Nanobody mutations against a Natrinema Roadblock/LC7 family protein

The starting design is a 126-residue nanobody whose three CDR loops sit against the strands and one helix of its target, a Roadblock/LC7 family protein from Natrinema, or possibly one domain of it. Each reported effect, like each structure, comes from computational prediction rather than measurement.

Target: MAAVQPLAEAFYTHITEFYPDARVFITPSGEIVMDYQGNASSGDALTREYNNIATEYAELIETEGAEPTTLIISPANVKVYVVESALRAYVNDEIDEQAFLETIEVKTSEQRDPAAGE

Starting nanobody: QVQLVESGGGLVQAGGSLRLSCAASGNIYSPYTMGWYRQTPGSQRELVATIEIMLFGKAGNTNYVDSVKGRFTISGDNAKNTVYLQMSSLKPEDTAVYYCNLVEYDFFDESDYNYWGQGTQVTVSS

Computed backbone of the complex, before any changes:
Amino acid sequence: MAAVQPLAEAFYTHITEFYPDARVFITPSGEIVMDYQGNASSGDALTREYNNIATEYAELIETEGAEPTTLIISPANVKVYVVESALRAYVNDEIDEQAFLETIEVKTSEQRDPAAGE
Amino acid sequence: QVQLVESGGGLVQAGGSLRLSCAASGNIYSPYTMGWYRQTPGSQRELVATIEIMLFGKAGNTNYVDSVKGRFTISGDNAKNTVYLQMSSLKPEDTAVYYCNLVEYDFFDESDYNYWGQGTQVTVSS
Repeated sequence: MAAVQPLAEAFYTHITEFYPDARVFITPSGEIVMDYQGNASSGDALTREYNNIATEYAELIETEGAEPTTLIISPANVKVYVVESALRAYVNDEIDEQAFLETIEVKTSEQRDPAAGE
Repeated sequence: QVQLVESGGGLVQAGGSLRLSCAASGNIYSPYTMGWYRQTPGSQRELVATIEIMLFGKAGNTNYVDSVKGRFTISGDNAKNTVYLQMSSLKPEDTAVYYCNLVEYDFFDESDYNYWGQGTQVTVSS
């Protein structure tokens, strides 16, 4: 399928300069995960942190000439989704940075309800 | 499902060496921890050594129980999903059944899953 591993490796190399203990891996669905202990746990500081990571990742896609791939950033007890379609639109100058950042979705573990899914 | 297959146990004289191997099979997509535990009859299973298996970057952190530091070395072969325990300067108190362990953290349900091998006997004679 798409070669996600080169992008994941480049991202790992870049992001561990700032978050040395970050763990990066690729899900079975081909998403890239950054699992780390962040500096912020909630609020505006958390939003700024993952917005910065998302922007750096989009710039990396551009500089590497890579196919956009969904990034899941996992600080604290939340999962932050930076989705492929928004990344593609932003890298192709179809949306600006503010519009890109507004696409980012934040989910907690509690948003998955196994009982409701039955 | 992850399955673990141990090998390399046996009988050895004190001061000797053995190398245990544990191969993991199954689909593991996230960083995980493998290790060795040992157990003697009438006692609880004791941690011996662990190694973190990482997707990228530097070799993962290792940890050892104090009684084996300097004598045992855990290492991994990422290409084969296999870890090794090199045991040197063996002592009679190292006699035990050695169990391979794998701890998989499932990122989406945020749970740890433990897998265990069947165990391999190591006997160190005086």

Numbering is sequential along each chain and follows no antibody scheme. In CDR1, Tyr29, Ser30 and Pro31 gather around Phe25 on a target strand. In CDR2, Met54 meets the target's Arg23, Leu55 meets its Phe25, and Phe56 lies between helix and strand. In CDR3, Phe107 and Phe108 cover the strands, while Glu110 forms a salt bridge with the target's Lys79. Mutations are always in the nanobody, and each design is compared with the reference, the best design up to that point.

Design 1. Leu55 to His gives a predicted gain. Both side chains rest against the target's Phe25, so the contacts do not explain the difference, although a histidine ring is a reasonable partner for an aromatic residue. This design becomes the reference.

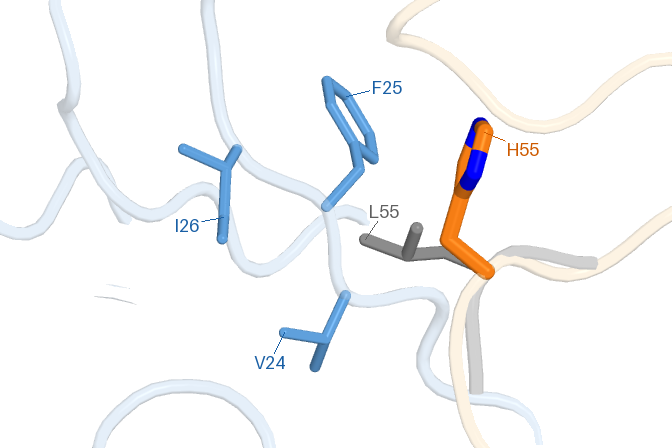
Leu55 to His near Val24, Phe25 and Ile26, with the old side chain gray, the new one orange and target residues blue. These views use one predicted model apiece and draw its polar contacts as dashes; the discussion ignores those that don't recur across predictions.

Design 2. Tyr29 to His has a strongly negative predicted effect. Tyrosine spans the target's Phe25, Thr27 and Pro28, whereas with histidine the nanobody cannot be placed reliably. The smaller, more polar ring probably covers this largely nonpolar patch less well. Tyr29 stays.

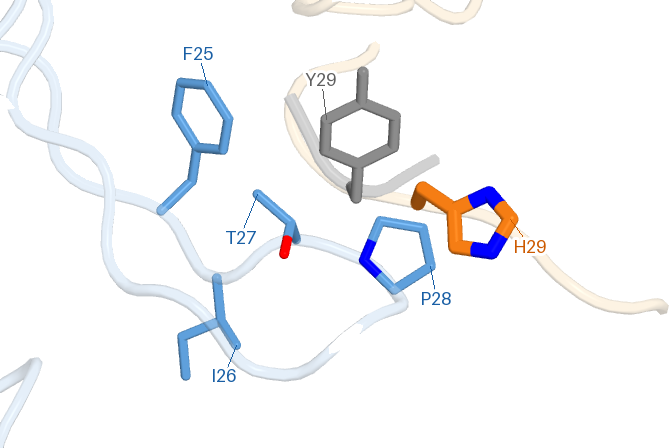
Tyr29 to His beside target residues Phe25, Ile26, Thr27 and Pro28.

Design 3. Pro31 to Arg with Phe107 to His is a much poorer predicted binder, with no dependable pose. In the reference, Pro31 lies against the target's Arg23 and Phe25. Phe107 contacts its Phe25, Val33, Ile72, Ser74 and Lys79, and makes a backbone hydrogen bond to Lys79. Arginine could repel Arg23, and histidine brings polarity to a mostly hydrophobic site, so either may be responsible. Neither is kept.

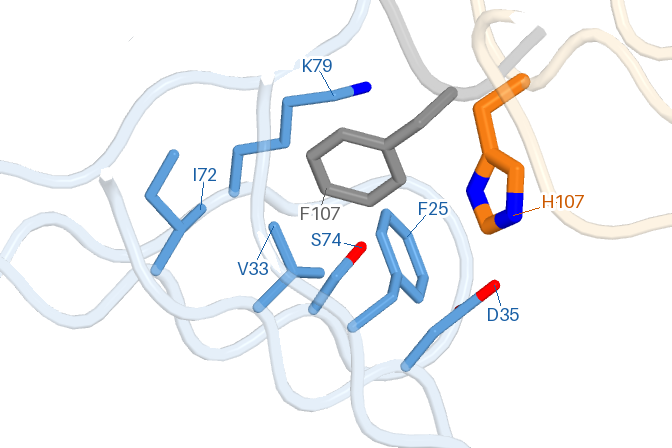
Phe107 to His, laid onto the reference pose among the target's Phe25, Val33, Ile72 and Lys79.

Design 4. Together, Tyr29 to Ala, Phe56 to His and Phe107 to Tyr produce a large predicted loss and leave the pose uncertain. Alanine removes the ring covering the target's Phe25, Thr27 and Pro28. Histidine replaces the phenyl group lying against its Gln5, Ala8, Glu9, Tyr12 and Val24, and tyrosine adds a hydroxyl at the site lined by Val33 and Ile72. Their separate costs are unknown, and the reference stands.

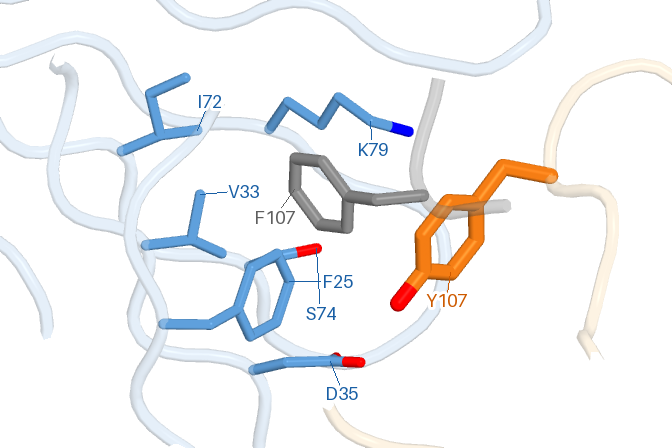
Phe107 to Tyr, superimposed on the reference pose near the target's Phe25, Val33, Ile72 and Lys79.

Design 5. Ile28 to Thr is expected to hurt. Neither residue at this CDR1 position makes lasting contact with the target, so an indirect effect on the loop is only a guess. The reference keeps Ile28.

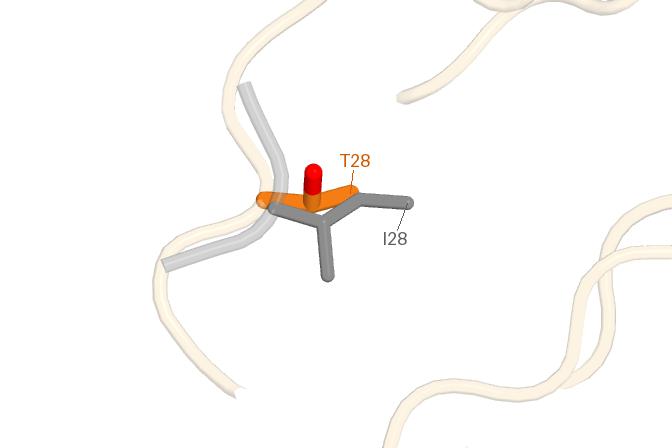
Ile28 to Thr, with no target residue near enough to draw.

Design 6. For Phe56 to Arg, the predicted loss is large, and no reliable pose emerges. The target's Glu9 might seem to invite a positive charge, but phenylalanine also touches Ala8, Tyr12 and Val24. This groove between helix and strand probably needs a nonpolar occupant more than a charge partner. The mutation is dropped.

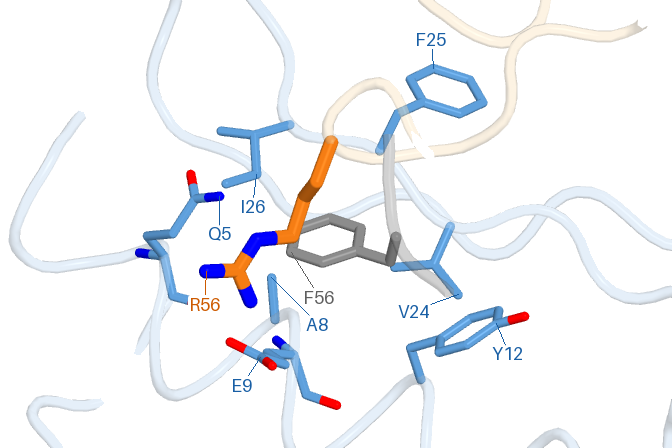
Phe56 to Arg, placed on the reference pose near the target's Ala8, Glu9, Tyr12 and Val24.

Design 7. Pro31 to Gln with Phe56 to Ile is a better predicted binder. Gln31 keeps the contact with the target's Phe25 but leaves Arg23. Ile56 retains Ala8, Glu9, Tyr12 and Val24 and exchanges Gln5 for Ile26. The nanobody's Ser30 now meets the target's Ile26 and forms two hydrogen bonds to its backbone, one of them backbone to backbone. Meanwhile Met54 loses the target's Arg23, and Phe107 loses its hydrogen bond to Lys79.

Removing proline may free CDR1 to pair with the strand, or the compact isoleucine may permit a closer approach. Neither can be credited alone, and both enter the reference.

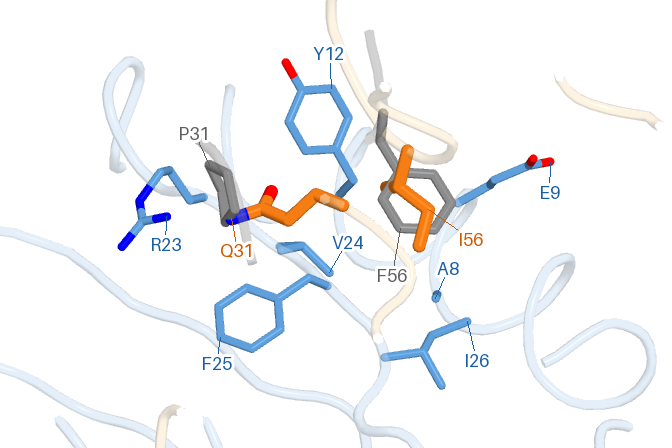
Phe56 to Ile and Pro31 to Gln, with target residues including Tyr12, Arg23, Val24, Phe25 and Ile26.

Design 8. Tyr29 to Thr with Phe108 to Trp is expected to hurt greatly, and the nanobody has no trustworthy placement. Threonine is probably too short to span the target's Phe25, Thr27 and Pro28. Tryptophan may be too bulky where Phe108 meets its Thr27 and Ile72, though that cost is not isolated. Both are discarded.

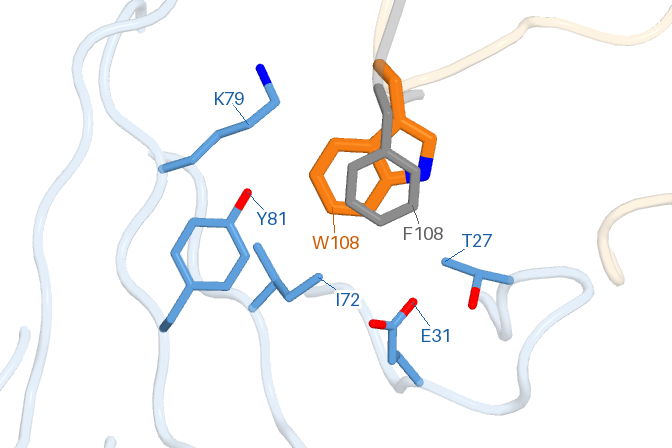
Phe108 to Trp near the target's Thr27, Glu31, Ile72, Lys79 and Tyr81.

Design 9. The combined predicted effect of Tyr29 to Ser, Gly57 to Pro and Phe108 to Tyr is strongly negative, again without a credible pose. Serine gives up the aromatic cover at position 29. Proline stiffens CDR2 where glycine only grazes the target's Tyr12, and tyrosine adds a polar group near its Thr27 and Ile72. Any of these could contribute, and none is kept.

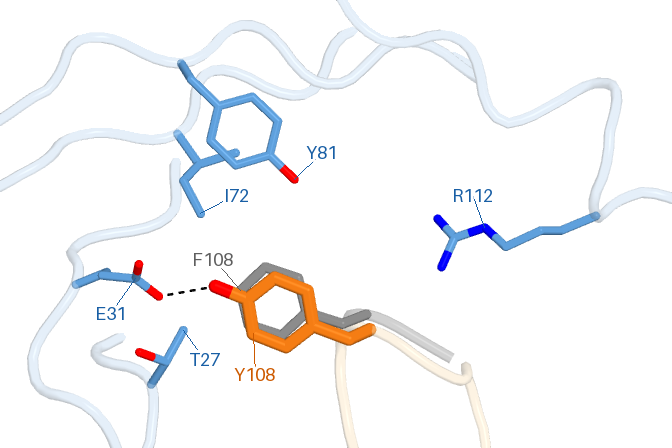
Phe108 to Tyr near the target's Thr27, Glu31, Ile72, Tyr81 and Arg112.

Design 10. Tyr29 to Ile causes a large predicted loss. Isoleucine reaches the target's Pro28 but not Phe25 or Thr27, and neighboring Ser30 loses its packing and its backbone-to-backbone bond with the target's Ile26. Met54 and Phe107 recover the contacts lost in design 7, without compensating. Hydrophobicity alone therefore seems insufficient here: tyrosine's long, flat ring may also hold CDR1 against the strand. Tyr29 remains.

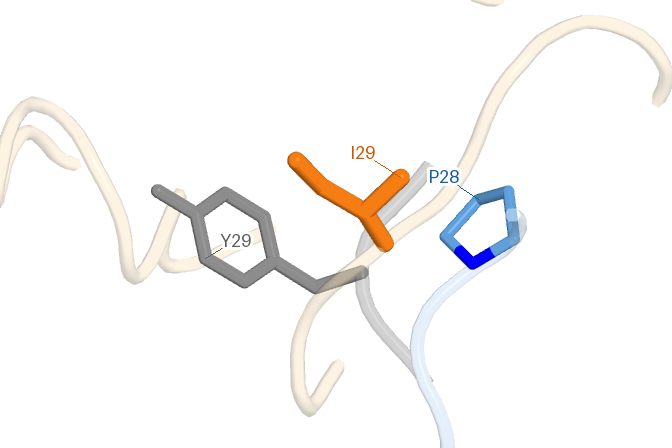
Tyr29 to Ile beside the target's Pro28, with the old nanobody laid onto the new pose.

Design 11. With Ile56 to Leu, the nanobody is a poorer predicted binder. Both isomers contact the target's Ala8, Glu9, Tyr12, Val24 and Ile26, so the partners give no explanation. Isoleucine, which branches nearer the backbone, may simply fit better, and it is retained.

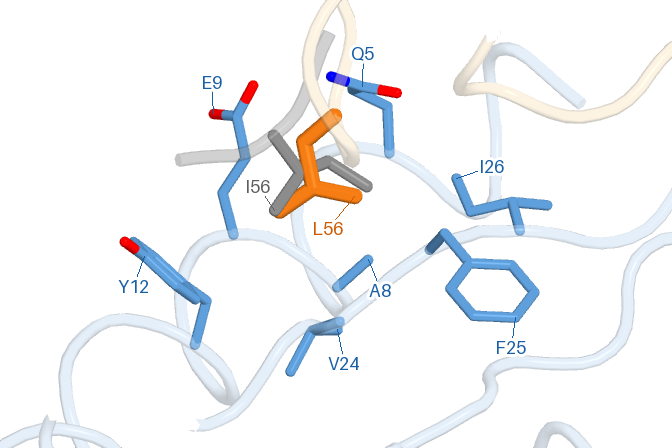
Ile56 to Leu among target residues including Ala8, Glu9, Tyr12, Val24 and Ile26.

Design 12. Gln31 to Gly is expected to hurt considerably. Glutamine rests on the target's Phe25, whereas glycine only brushes Phe25 and Arg23. The pose shifts, Tyr29 leaves Phe25, and Ser30 loses both hydrogen bonds to the target's Ile26, although Phe107 gains its Asp35. Removing the side chain probably leaves CDR1 less supported and more flexible. Gln31 stays.

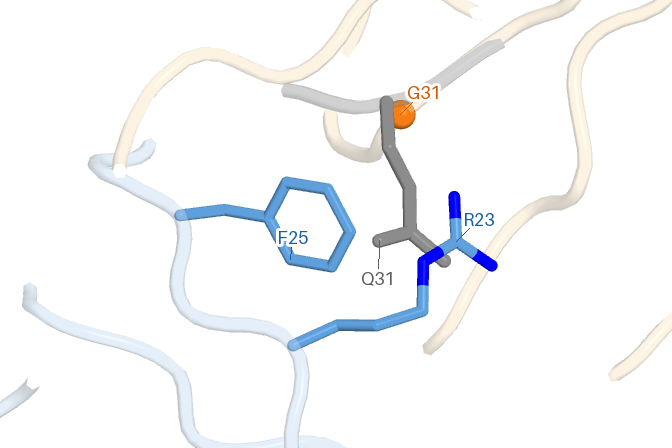
Gln31 to Gly near the target's Arg23 and Phe25, with the old nanobody overlaid on the new pose.

Design 13. Ser30 to Met, Ile56 to Tyr and Asn114 to Asp together give a large predicted loss and an unresolved pose. Ser30 contacts the target's Met1 and bonds to the Ile26 backbone, and methionine is larger and lacks its hydroxyl. Tyrosine puts bulk and polarity into the groove that Ile56 fills. Asn114, in CDR3, has no persistent target contact. The cause cannot be assigned to one mutation, and all are dropped.

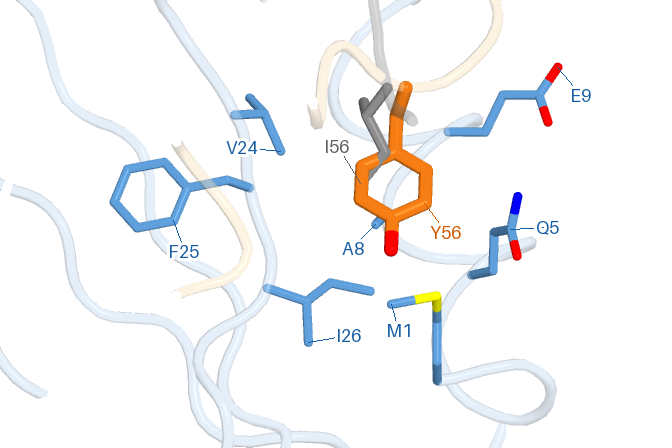
Ile56 to Tyr near target residues including Ala8, Glu9, Val24 and Ile26.

Design 14. Ile28 to Thr, Tyr105 to Trp and Glu110 to Lys have a positive predicted effect. Ile28 skims the target's Pro28, and Thr28 also lightly touches Ile26 and Thr27. Tyr105 has no stable partner, but Trp105 lies against the target's Arg23, where a broad indole could support a cation-pi interaction. Lys110 replaces the salt bridge to the target's Lys79 with a nearby like charge. Elsewhere, the Gly57 backbone gains a hydrogen bond to the target's Glu9, and Phe107 gains Asp35.

Trp105 is a plausible source of the gain, but no design isolates it. Thr28 alone gives a predicted loss in design 5, and Lys110 may be merely tolerated. All three enter the reference.

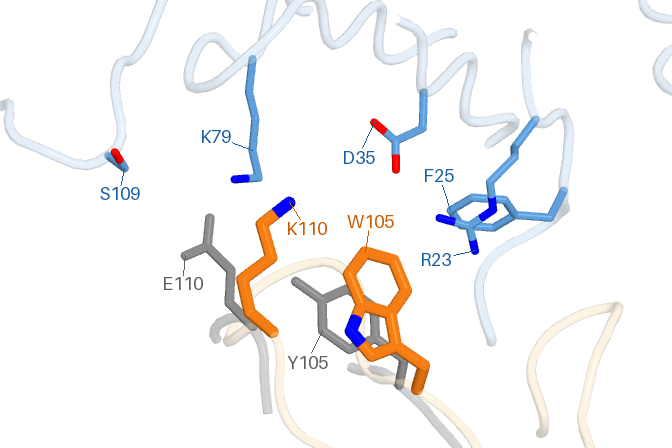
Glu110 to Lys and Tyr105 to Trp, with target residues including Arg23, Phe25, Asp35 and Lys79.

Design 15. Gln31 to Tyr, Lys58 to Tyr and Phe108 to Tyr yield a far poorer predicted binder. Tyr31 keeps the target's Phe25 and adds packing and a hydrogen bond to Arg23. Tyr58, like lysine, only grazes its Tyr12. Tyr108 keeps Thr27 and bonds to the target's Glu31, but gives up Ile72 and Lys79. Trp105 also loses Arg23, perhaps displaced by Tyr31, and Phe107 loses Asp35. The new hydrogen bonds apparently do not repay the lost packing, and none of the three is kept.

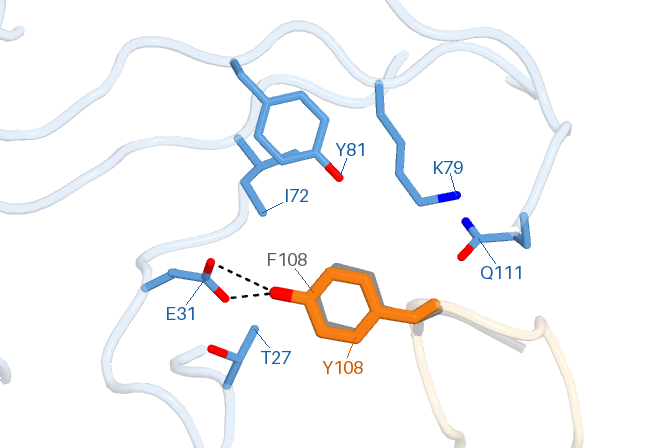
Phe108 to Tyr among target residues including Thr27, Glu31, Ile72 and Lys79.

Design 14 is the best overall, a far better predicted binder than the start, with a confidently modelled interface. It carries Ile28 to Thr, Pro31 to Gln, Leu55 to His, Phe56 to Ile, Tyr105 to Trp and Glu110 to Lys. In this complex, His55 contacts the target's Met1 and makes a backbone hydrogen bond to its Gln5.

Final nanobody: QVQLVESGGGLVQAGGSLRLSCAASGNTYSQYTMGWYRQTPGSQRELVATIEIMHIGKAGNTNYVDSVKGRFTISGDNAKNTVYLQMSSLKPEDTAVYYCNLVEWDFFDKSDYNYWGQGTQVTVSS

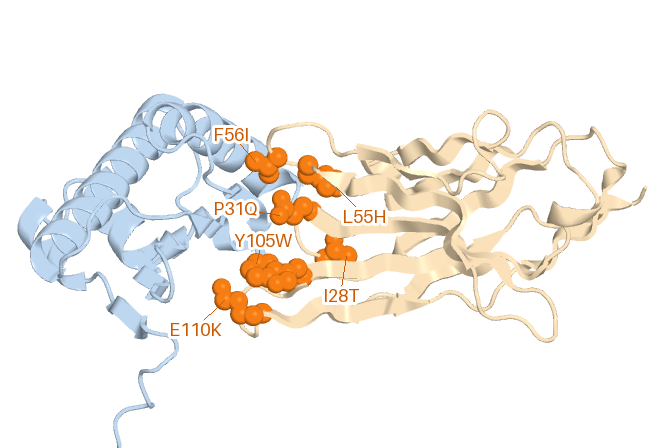
The whole final complex, with the target pale blue, the nanobody pale orange and side chains that differ from the start as orange spheres.

The predictions favor a binder that covers the target's Phe25 and its neighbors while hydrogen bonding to the Ile26 backbone. In CDR1, this means tyrosine at 29, a small hydroxyl-bearing serine at 30 and a moderate side chain such as glutamine at 31. In CDR2, they favor histidine over leucine at 55, and a nonpolar residue at 56, preferably isoleucine, for the groove between helix and strand. In CDR3, they favor keeping phenylalanine at 107 and 108 over the target's Ile72 and Lys79, and possibly tryptophan at 105 against Arg23, though these positions change only in combinations. The salt bridge from position 110 appears dispensable. The predictions argue against shortening Tyr29, placing glycine at 31, putting arginine in the groove at 56, or trading nonpolar packing for extra hydrogen bonds.